The starting design is a 91-residue minibinder that lays a four-stranded sheet and its connecting loops against a hydrogenase expression/formation protein from Alphaproteobacteria.

Target sequence: MSSPLIEQLITRHGCARLDAASLDAFILAPGVGALVVTGDPATNLESDDMAVIVPELIKTFPGAFRTGVVDRDLEKEVRHRFDVWATPALIFVEAGRMRVALPKVRDWNEYLVEMHRMLDLPSPSLTH

Starting design: PSEKDKEIEKKLEKIGEKLVEKLEEMGISASYDVAHDSSEFEVDVSASSVEGIDPEEMEKYARELDEGVTKVQSKIDEEYNAFYLRVTIER

Co-folded model of the target and the binder:
């Protein structure tokens, strides 16, 4: 089942569609890339939440990473390759290596902490 | 997808539903995702807590849900307080 919000990642937010022909090149490319593994929106309500979070991450860290949405039929391969056991997930890669994997939808502050850590930025101020 | 593939997917959907139901009876939020490749089908069940979960007991429960289950694995993520269970049926 497709989701309008997930399709908008590709049609509105500049995410690449990653299929069998493009996945490996995306992972091997220099610079940080985000693999968006949405899971099945028909059975997992968080799949749409991820589709809302990804554009916000792009806006918050402009130019910091490329973004690609993994075709549903490649998700098992990607999850096993990077030891990811839940969807939705964000998997950040650079030059063929995983930088960090973030399974499930997390609090916004958790994404900020992980992005600052990965990008070697000063830690954001956290308020509880 | 073949008729056999559809049958396996339906089995795994039922397995996922039963595992989520069991976790929810324990007060734990959970979800599942079914996927496959050329050799096997799997359902990943994720739980939003490790508290009160015995991984070996959950694996045993999951293994008994269908005769076709060929493998059950689990993983704990202490940092994010999550429990994961993966149930596999080979083609």
């Amino acid at each position: 089942m497709s989701s309008p919000l997930i399709e908008q990642l590709i049609t509105r937010h500049g995410c690449a569609r990653l299929d069998a022909a493009s996945l490996d090149a995306f992972i091997l490319a220099p610079g940080v890339g985000a693999l968006v593994v949405t899971g099945d929106p028909a059975t997992n309500l968080e799949s749409d939440d991820m589709a809302v979070i990804v554009p916000e991450l792009i806006k918050t860290f402009p130019g910091a990473f490329r973004t690609g949405v993994v075709d549903r039929d490649l998700e098992k391969e990607v999850r096993h390759r990077f030891d990811v056991w839940a969807t939705p997930a964000l998997i950040f890669v650079e030059a063929g290596r995983m930088r960090v994997a973030l399974p499930k939808v997390r609090d916004w502050n958790e994404y900020l902490v992980e992005m600052h850590r990965m990008l070697d930025l000063p830690s954001p101020s956290l308020t509880h | 997808p073949s008729e056999k593939d559809k049958e396996i997917e339906k089995k795994l959907e039922k397995i996922g539903e039963k595992l989520v139901e069991k976790l929810e009876e324990m007060g734990i939020s959970a979800s599942y995702d079914v996927a496959h490749d050329s050799s096997e089908f799997e359902v990943d069940v994720s739980a939003s807590s490790v508290e009160g979960i015995d991984p070996e007991e959950m694996e045993k429960y999951a293994r008994e849900l269908d005769e076709g289950v060929t493998k059950v694995q689990s993983k704990i993520d202490e940092e994010y307080n999550a429990f994961y269970l993966r149930v596999t049926i080979e083609r």

All structures here are computed, and the effect of each edit is inferred from how a model rates the interface, not from measurement.

Acidic binder residues on the first two strands and the loop between them face the target's Lys76 and Arg79. The binder's Gln73, Lys75, Tyr84 and Arg86 gather around the target's Trp85, while its Ser31 and Ser46 hydrogen-bond to the target's Lys104. A binder loop carrying Glu79 and Tyr80 reaches the target's Arg106 and Glu114. Each design is compared with the template, meaning the best design so far.

The first design, E42N with Y80R, is expected to reduce affinity sharply. On strand 2, the binder's Glu42 forms a salt bridge with the target's Arg79 and a hydrogen bond with His80. Neutral asparagine loses both, keeping only the target's Lys76. In the loop, arginine gives up tyrosine's hydrogen bonds and puts a positive charge beside the target's Arg106. Either change could be costly, and neither is kept.

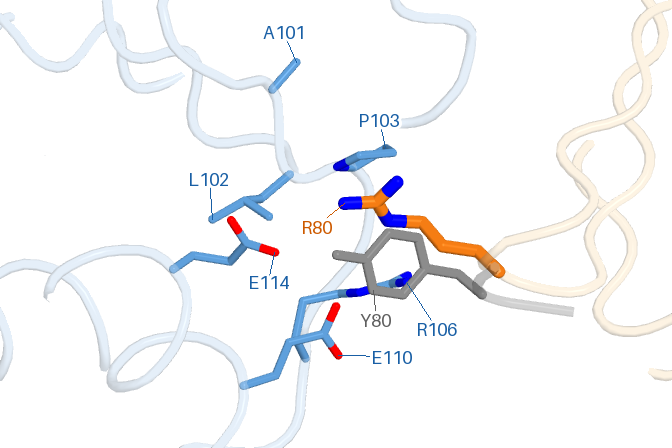
Y80R near the target's Pro103, Arg106 and Glu114, with the old side chain gray, the new one orange and target residues blue. Here and below, any dashes link polar atoms that lie close in one sampled model; the text follows the consensus of the predictions, so the two can differ.

Together, S31T and D44N are expected to enhance affinity. On strand 1, threonine keeps serine's hydrogen bond to the target's Lys104 and, with an extra methyl group, also rests against the target's Asn44. The binder's own new Asn44, on strand 2, gives up a salt bridge with the target's Arg79 and only grazes Trp85. The added packing may outweigh that loss, though the edits cannot be separated. This design becomes the template.

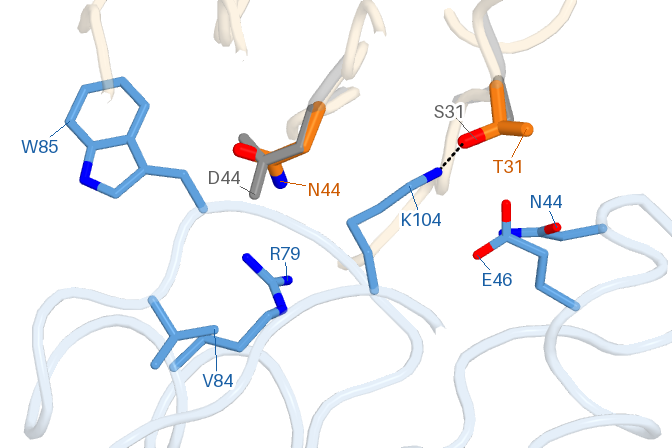
D44N and S31T with the target's Asn44, Arg79, Trp85 and Lys104.

For D37Y with E40M, the prediction is a large drop in affinity. The binder's Asp37, in a loop, and Glu40, on strand 2, both pair with the target's Lys76, and neither replacement has a charge to offer. The model cannot place this variant reliably, so its new contacts are unknown. The template stays.

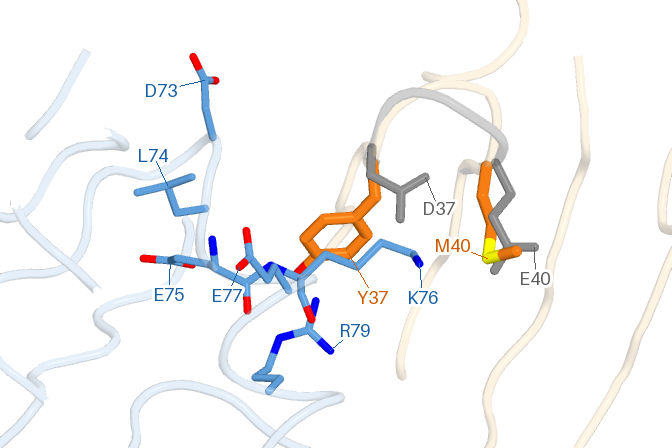
D37Y and E40M, laid onto the earlier pose, near the target's Lys76 and Arg79.

Combining D33E with E42R is expected to reduce affinity greatly. The binder's Asp33, on strand 1, hydrogen-bonds to the target's Thr87 and Asp40 backbone and pairs with Arg72; glutamate lengthens its reach. Arginine at binder position 42 reverses a charge facing the target's Lys76 and Arg79. Repulsion is plausible, but the pose is too uncertain to show it, and both edits are dropped.

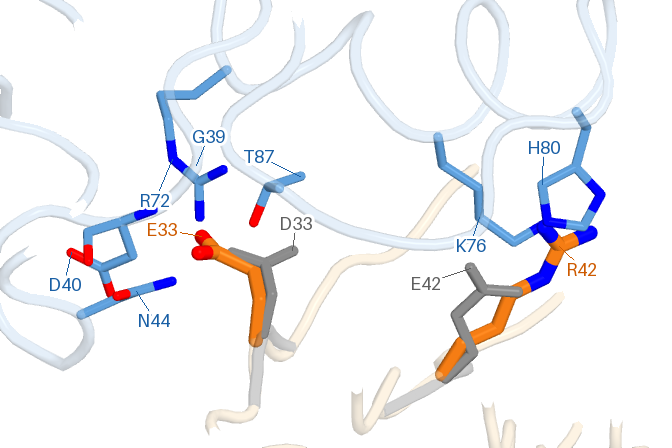
D33E and E42R, laid onto the earlier pose, with the target's Arg72, Lys76, His80 and Thr87.

S46A with K75R should leave predicted affinity about unchanged. Alanine on strand 2 loses serine's hydrogen bond to the target's Lys104, which suggests that bond is dispensable. Arginine on strand 3 does what lysine does, pairing with the target's Asp83 and lying against Trp85. The template is retained.

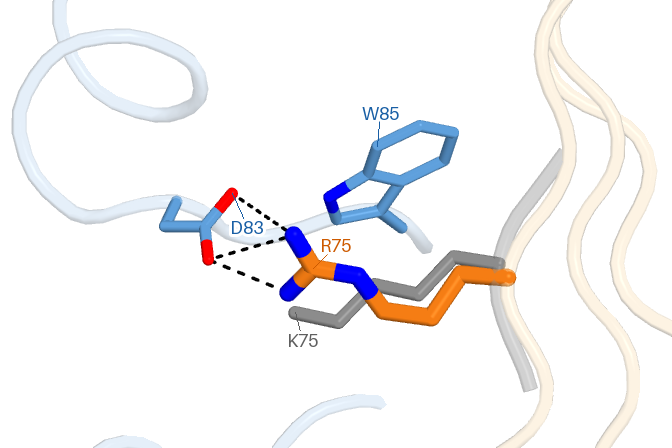
K75R beside the target's Asp83 and Trp85.

A steep fall in affinity is expected from H36Y with E40A. Tyrosine on strand 1 presses against the target's Asp73, which histidine only brushes, but alanine removes the binder's Glu40 salt bridge to the target's Lys76. The lost charge pair may matter more than the new packing. Neither edit carries forward.

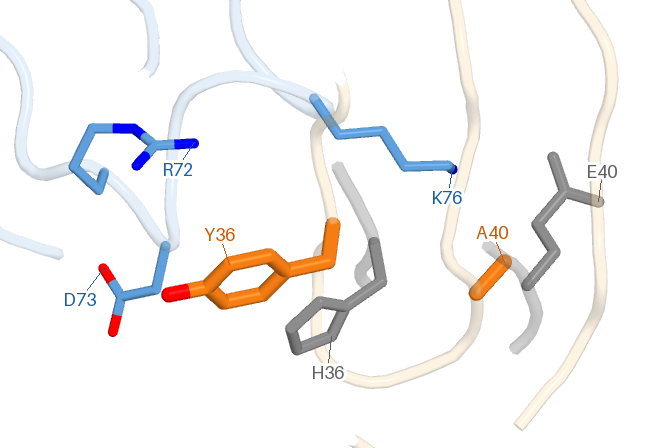
H36Y and E40A with the target's Arg72, Asp73 and Lys76.

The pair N44D and R86S is expected to reduce affinity. Aspartate restores the salt bridge to the target's Arg79. On strand 4, however, the binder's long Arg86 covers the target's His80 and Trp85 and hydrogen-bonds to the histidine, whereas serine scarcely reaches the tryptophan. The regained bridge seems not to compensate, and the template stands.

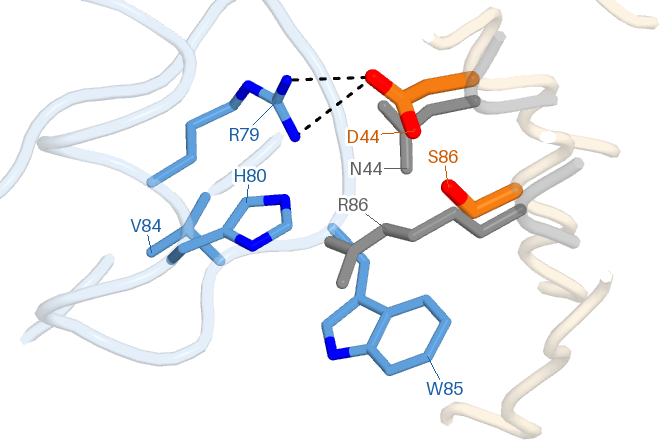
R86S and N44D near the target's Arg79, His80 and Trp85.

With S46A and E79K, affinity is expected to rise. Alanine rests on the target's Lys104 without serine's hydrogen bond. In the binder's loop, lysine turns a like-charge encounter with the target's Glu114 into a salt bridge, although the target's Arg117 is close. The binder's Tyr80 also gains packing on the target's Pro103. Since S46A appeared earlier in a neutral pair, the charge reversal is the likelier cause, but it is not isolated. This is the new template.

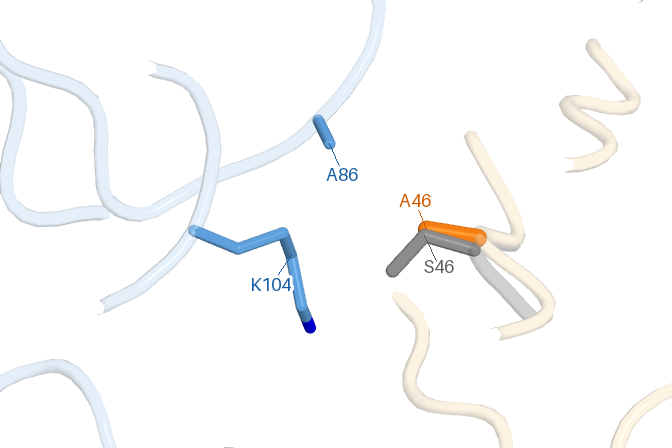
S46A next to the target's Ala86 and Lys104.

K79W with Y84N is expected to reduce affinity substantially. Tryptophan lies against the target's Arg106 and Glu114 but cannot form lysine's salt bridge. On strand 4, the binder's Tyr84 spans the target's Trp85 and Ala86, while the smaller asparagine reaches only Trp85. Charge pairing and aromatic coverage are lost together, and the design is set aside.

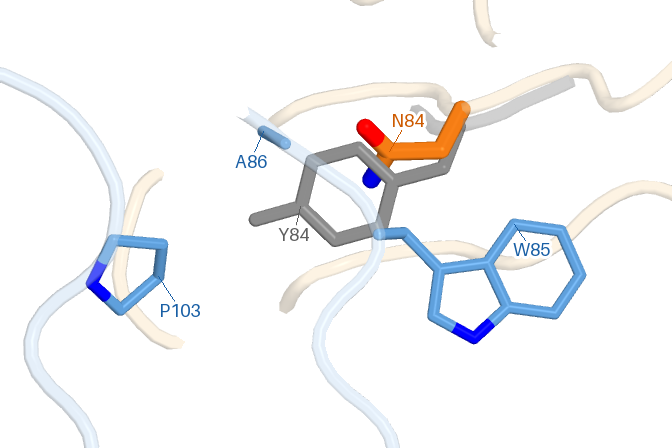
Y84N with the target's Trp85, Ala86 and Pro103.

Lower affinity is also predicted for S74N with K79G. The binder's position 74, on strand 3, hardly meets the target's Trp85 with either side chain. Glycine removes the bridge to the target's Glu114, and the binder's Tyr80 slips off the target's Pro103. These loop changes are the more visible explanation. The template keeps its lysine and serine.

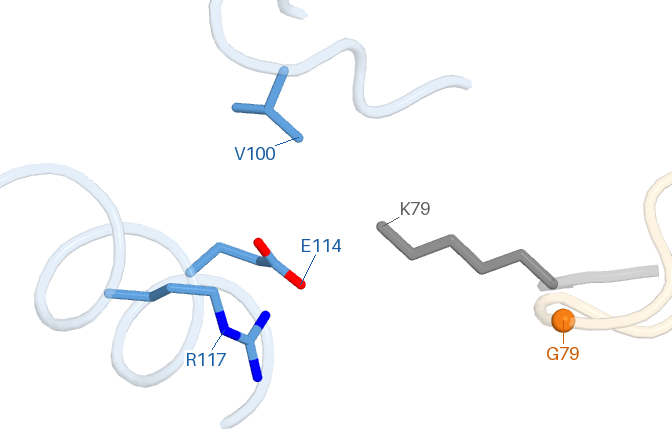
K79G near the target's Glu114 and Arg117.

E40D with Y84K is expected to reduce affinity markedly. Aspartate shortens an acid that pairs with the target's Lys76, and lysine replaces the ring lying on the target's Trp85 and Ala86. No dependable pose emerges, so contacts cannot tell us which matters more. Both edits are discarded.

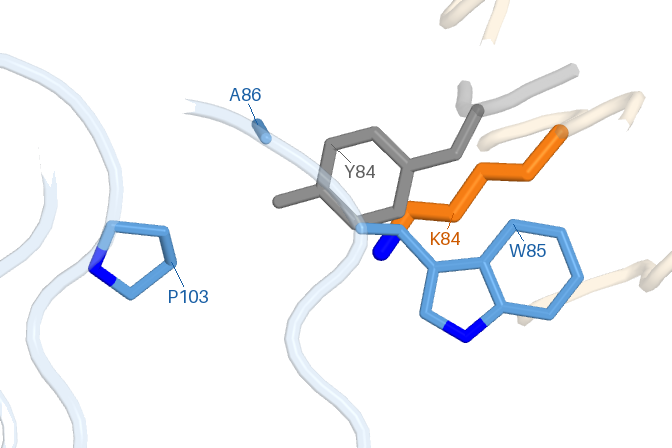
Y84K by the target's Trp85, Ala86 and Pro103.

The design carrying T31V and D33E is expected to lose affinity. Valine has threonine's shape without its hydroxyl, and it loses both the hydrogen bond to the target's Lys104 and the packing on the target's Asn44. Glutamate keeps the bond to the target's Thr87 and adds one to the Asp40 backbone, though it no longer packs on Thr87. The missing hydroxyl is a reasonable suspect, and the template is unchanged.

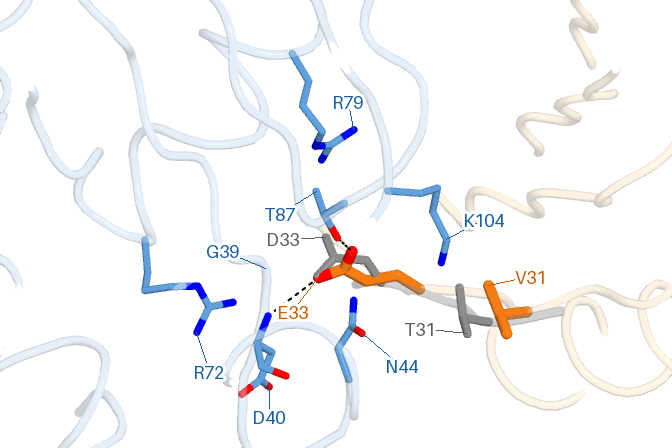
D33E and T31V with the target's Asp40, Asn44, Thr87 and Lys104.

N44D with Y80R brings a large expected reduction in affinity. Aspartate again pairs with the target's Arg79. Arginine preserves tyrosine's packing on the target's Pro103 and Arg106 and even hydrogen-bonds to the Ala101 backbone, but it sits next to Arg106's positive charge. Both designs containing Y80R fare much worse, which is consistent with repulsion there. The edits are not adopted.

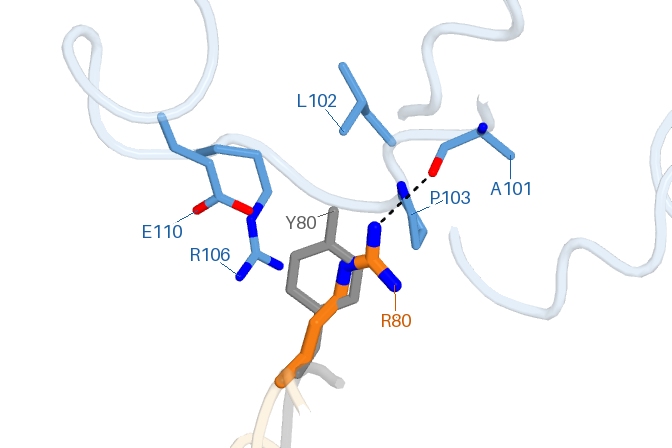
Y80R among the target's Ala101, Pro103 and Arg106.

Affinity is expected to fall heavily with D33G and A46V. Glycine abandons aspartate's hydrogen bond and packing with the target's Thr87. The bulkier valine meets the target's Ala86 instead of Lys104, and the binder's Thr31 loses its contacts too. The damage thus appears to spread beyond the edited positions, and the template remains.

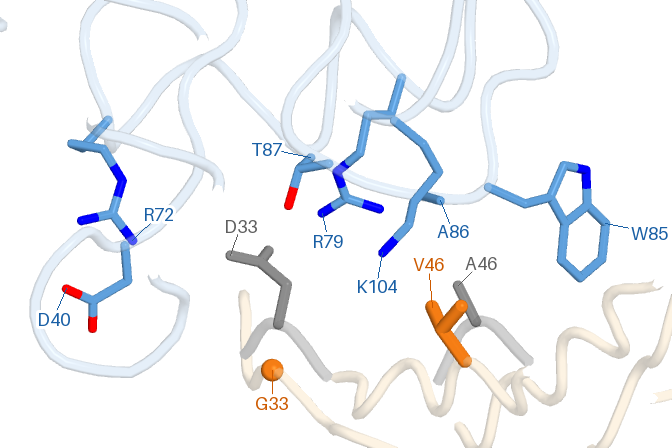
D33G and A46V with the target's Ala86, Thr87 and Lys104.

E42D with K75R is expected to reduce affinity strongly. Aspartate forms salt bridges with the target's Lys76 and Arg79 but, being one carbon shorter than glutamate, loses the target's His80. Arginine reproduces lysine's contacts, as it does in the earlier neutral design. This suggests that binder position 42 needs reach as well as charge. Neither edit is kept.

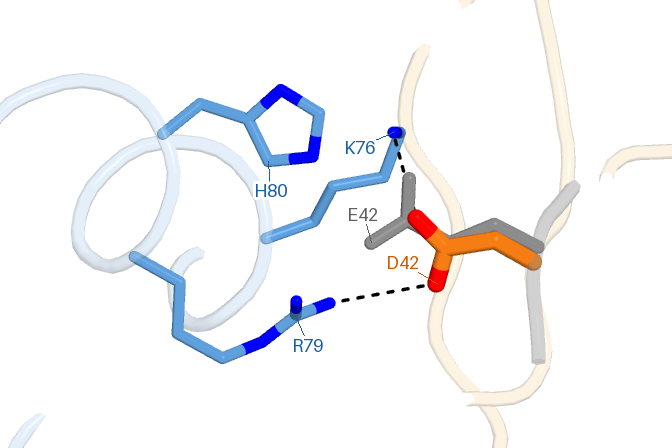
E42D facing the target's Lys76, Arg79 and His80.

For H36E with R86F, much weaker affinity is predicted. Glutamate replaces a binder histidine that only skims the target's Asp73 and Lys76. Phenylalanine substitutes a rigid ring for the flexible arginine draped over the target's His80 and Trp85. The model finds no trustworthy placement, so the cause stays open and the template holds.

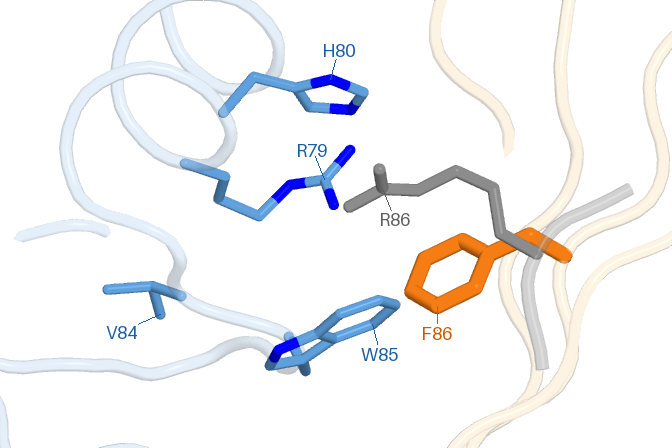
R86F near the target's Arg79, His80 and Trp85.

The best design overall carries S31T, D44N, S46A and E79K. It is expected to enhance affinity greatly over the start, and its interface is modelled with confidence.

Final design: PSEKDKEIEKKLEKIGEKLVEKLEEMGISATYDVAHDSSEFEVNVAASSVEGIDPEEMEKYARELDEGVTKVQSKIDEKYNAFYLRVTIER

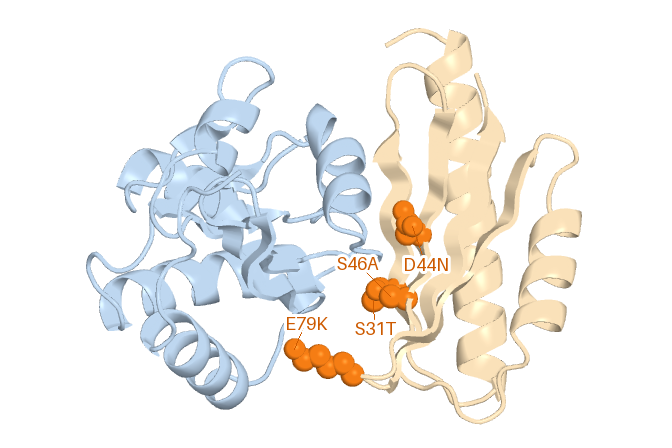
The final complex, with the target pale blue, the binder pale orange and side chains that differ from the start as orange spheres.

What does this target want? Because the edits come in pairs, each preference is an inference. The predictions favor acids at binder positions 37, 40 and 42, facing the target's Lys76 and Arg79, with glutamate at 42 to reach His80. Around the target's Trp85 they favor long or aromatic binder side chains: Gln73, lysine or arginine at 75, Tyr84 and Arg86. On the binder's first two strands they favor Thr31 and a small residue at 46 by the target's Lys104, Asp33 by the target's Thr87, and asparagine at 44. In the binder's loop they favor Lys79 opposite the target's Glu114, and Tyr80 on the target's Pro103 and Arg106. They argue against removing or shortening the acids at 40 and 42, trimming the side chains that cover the target's Trp85, and placing arginine beside the target's Arg106.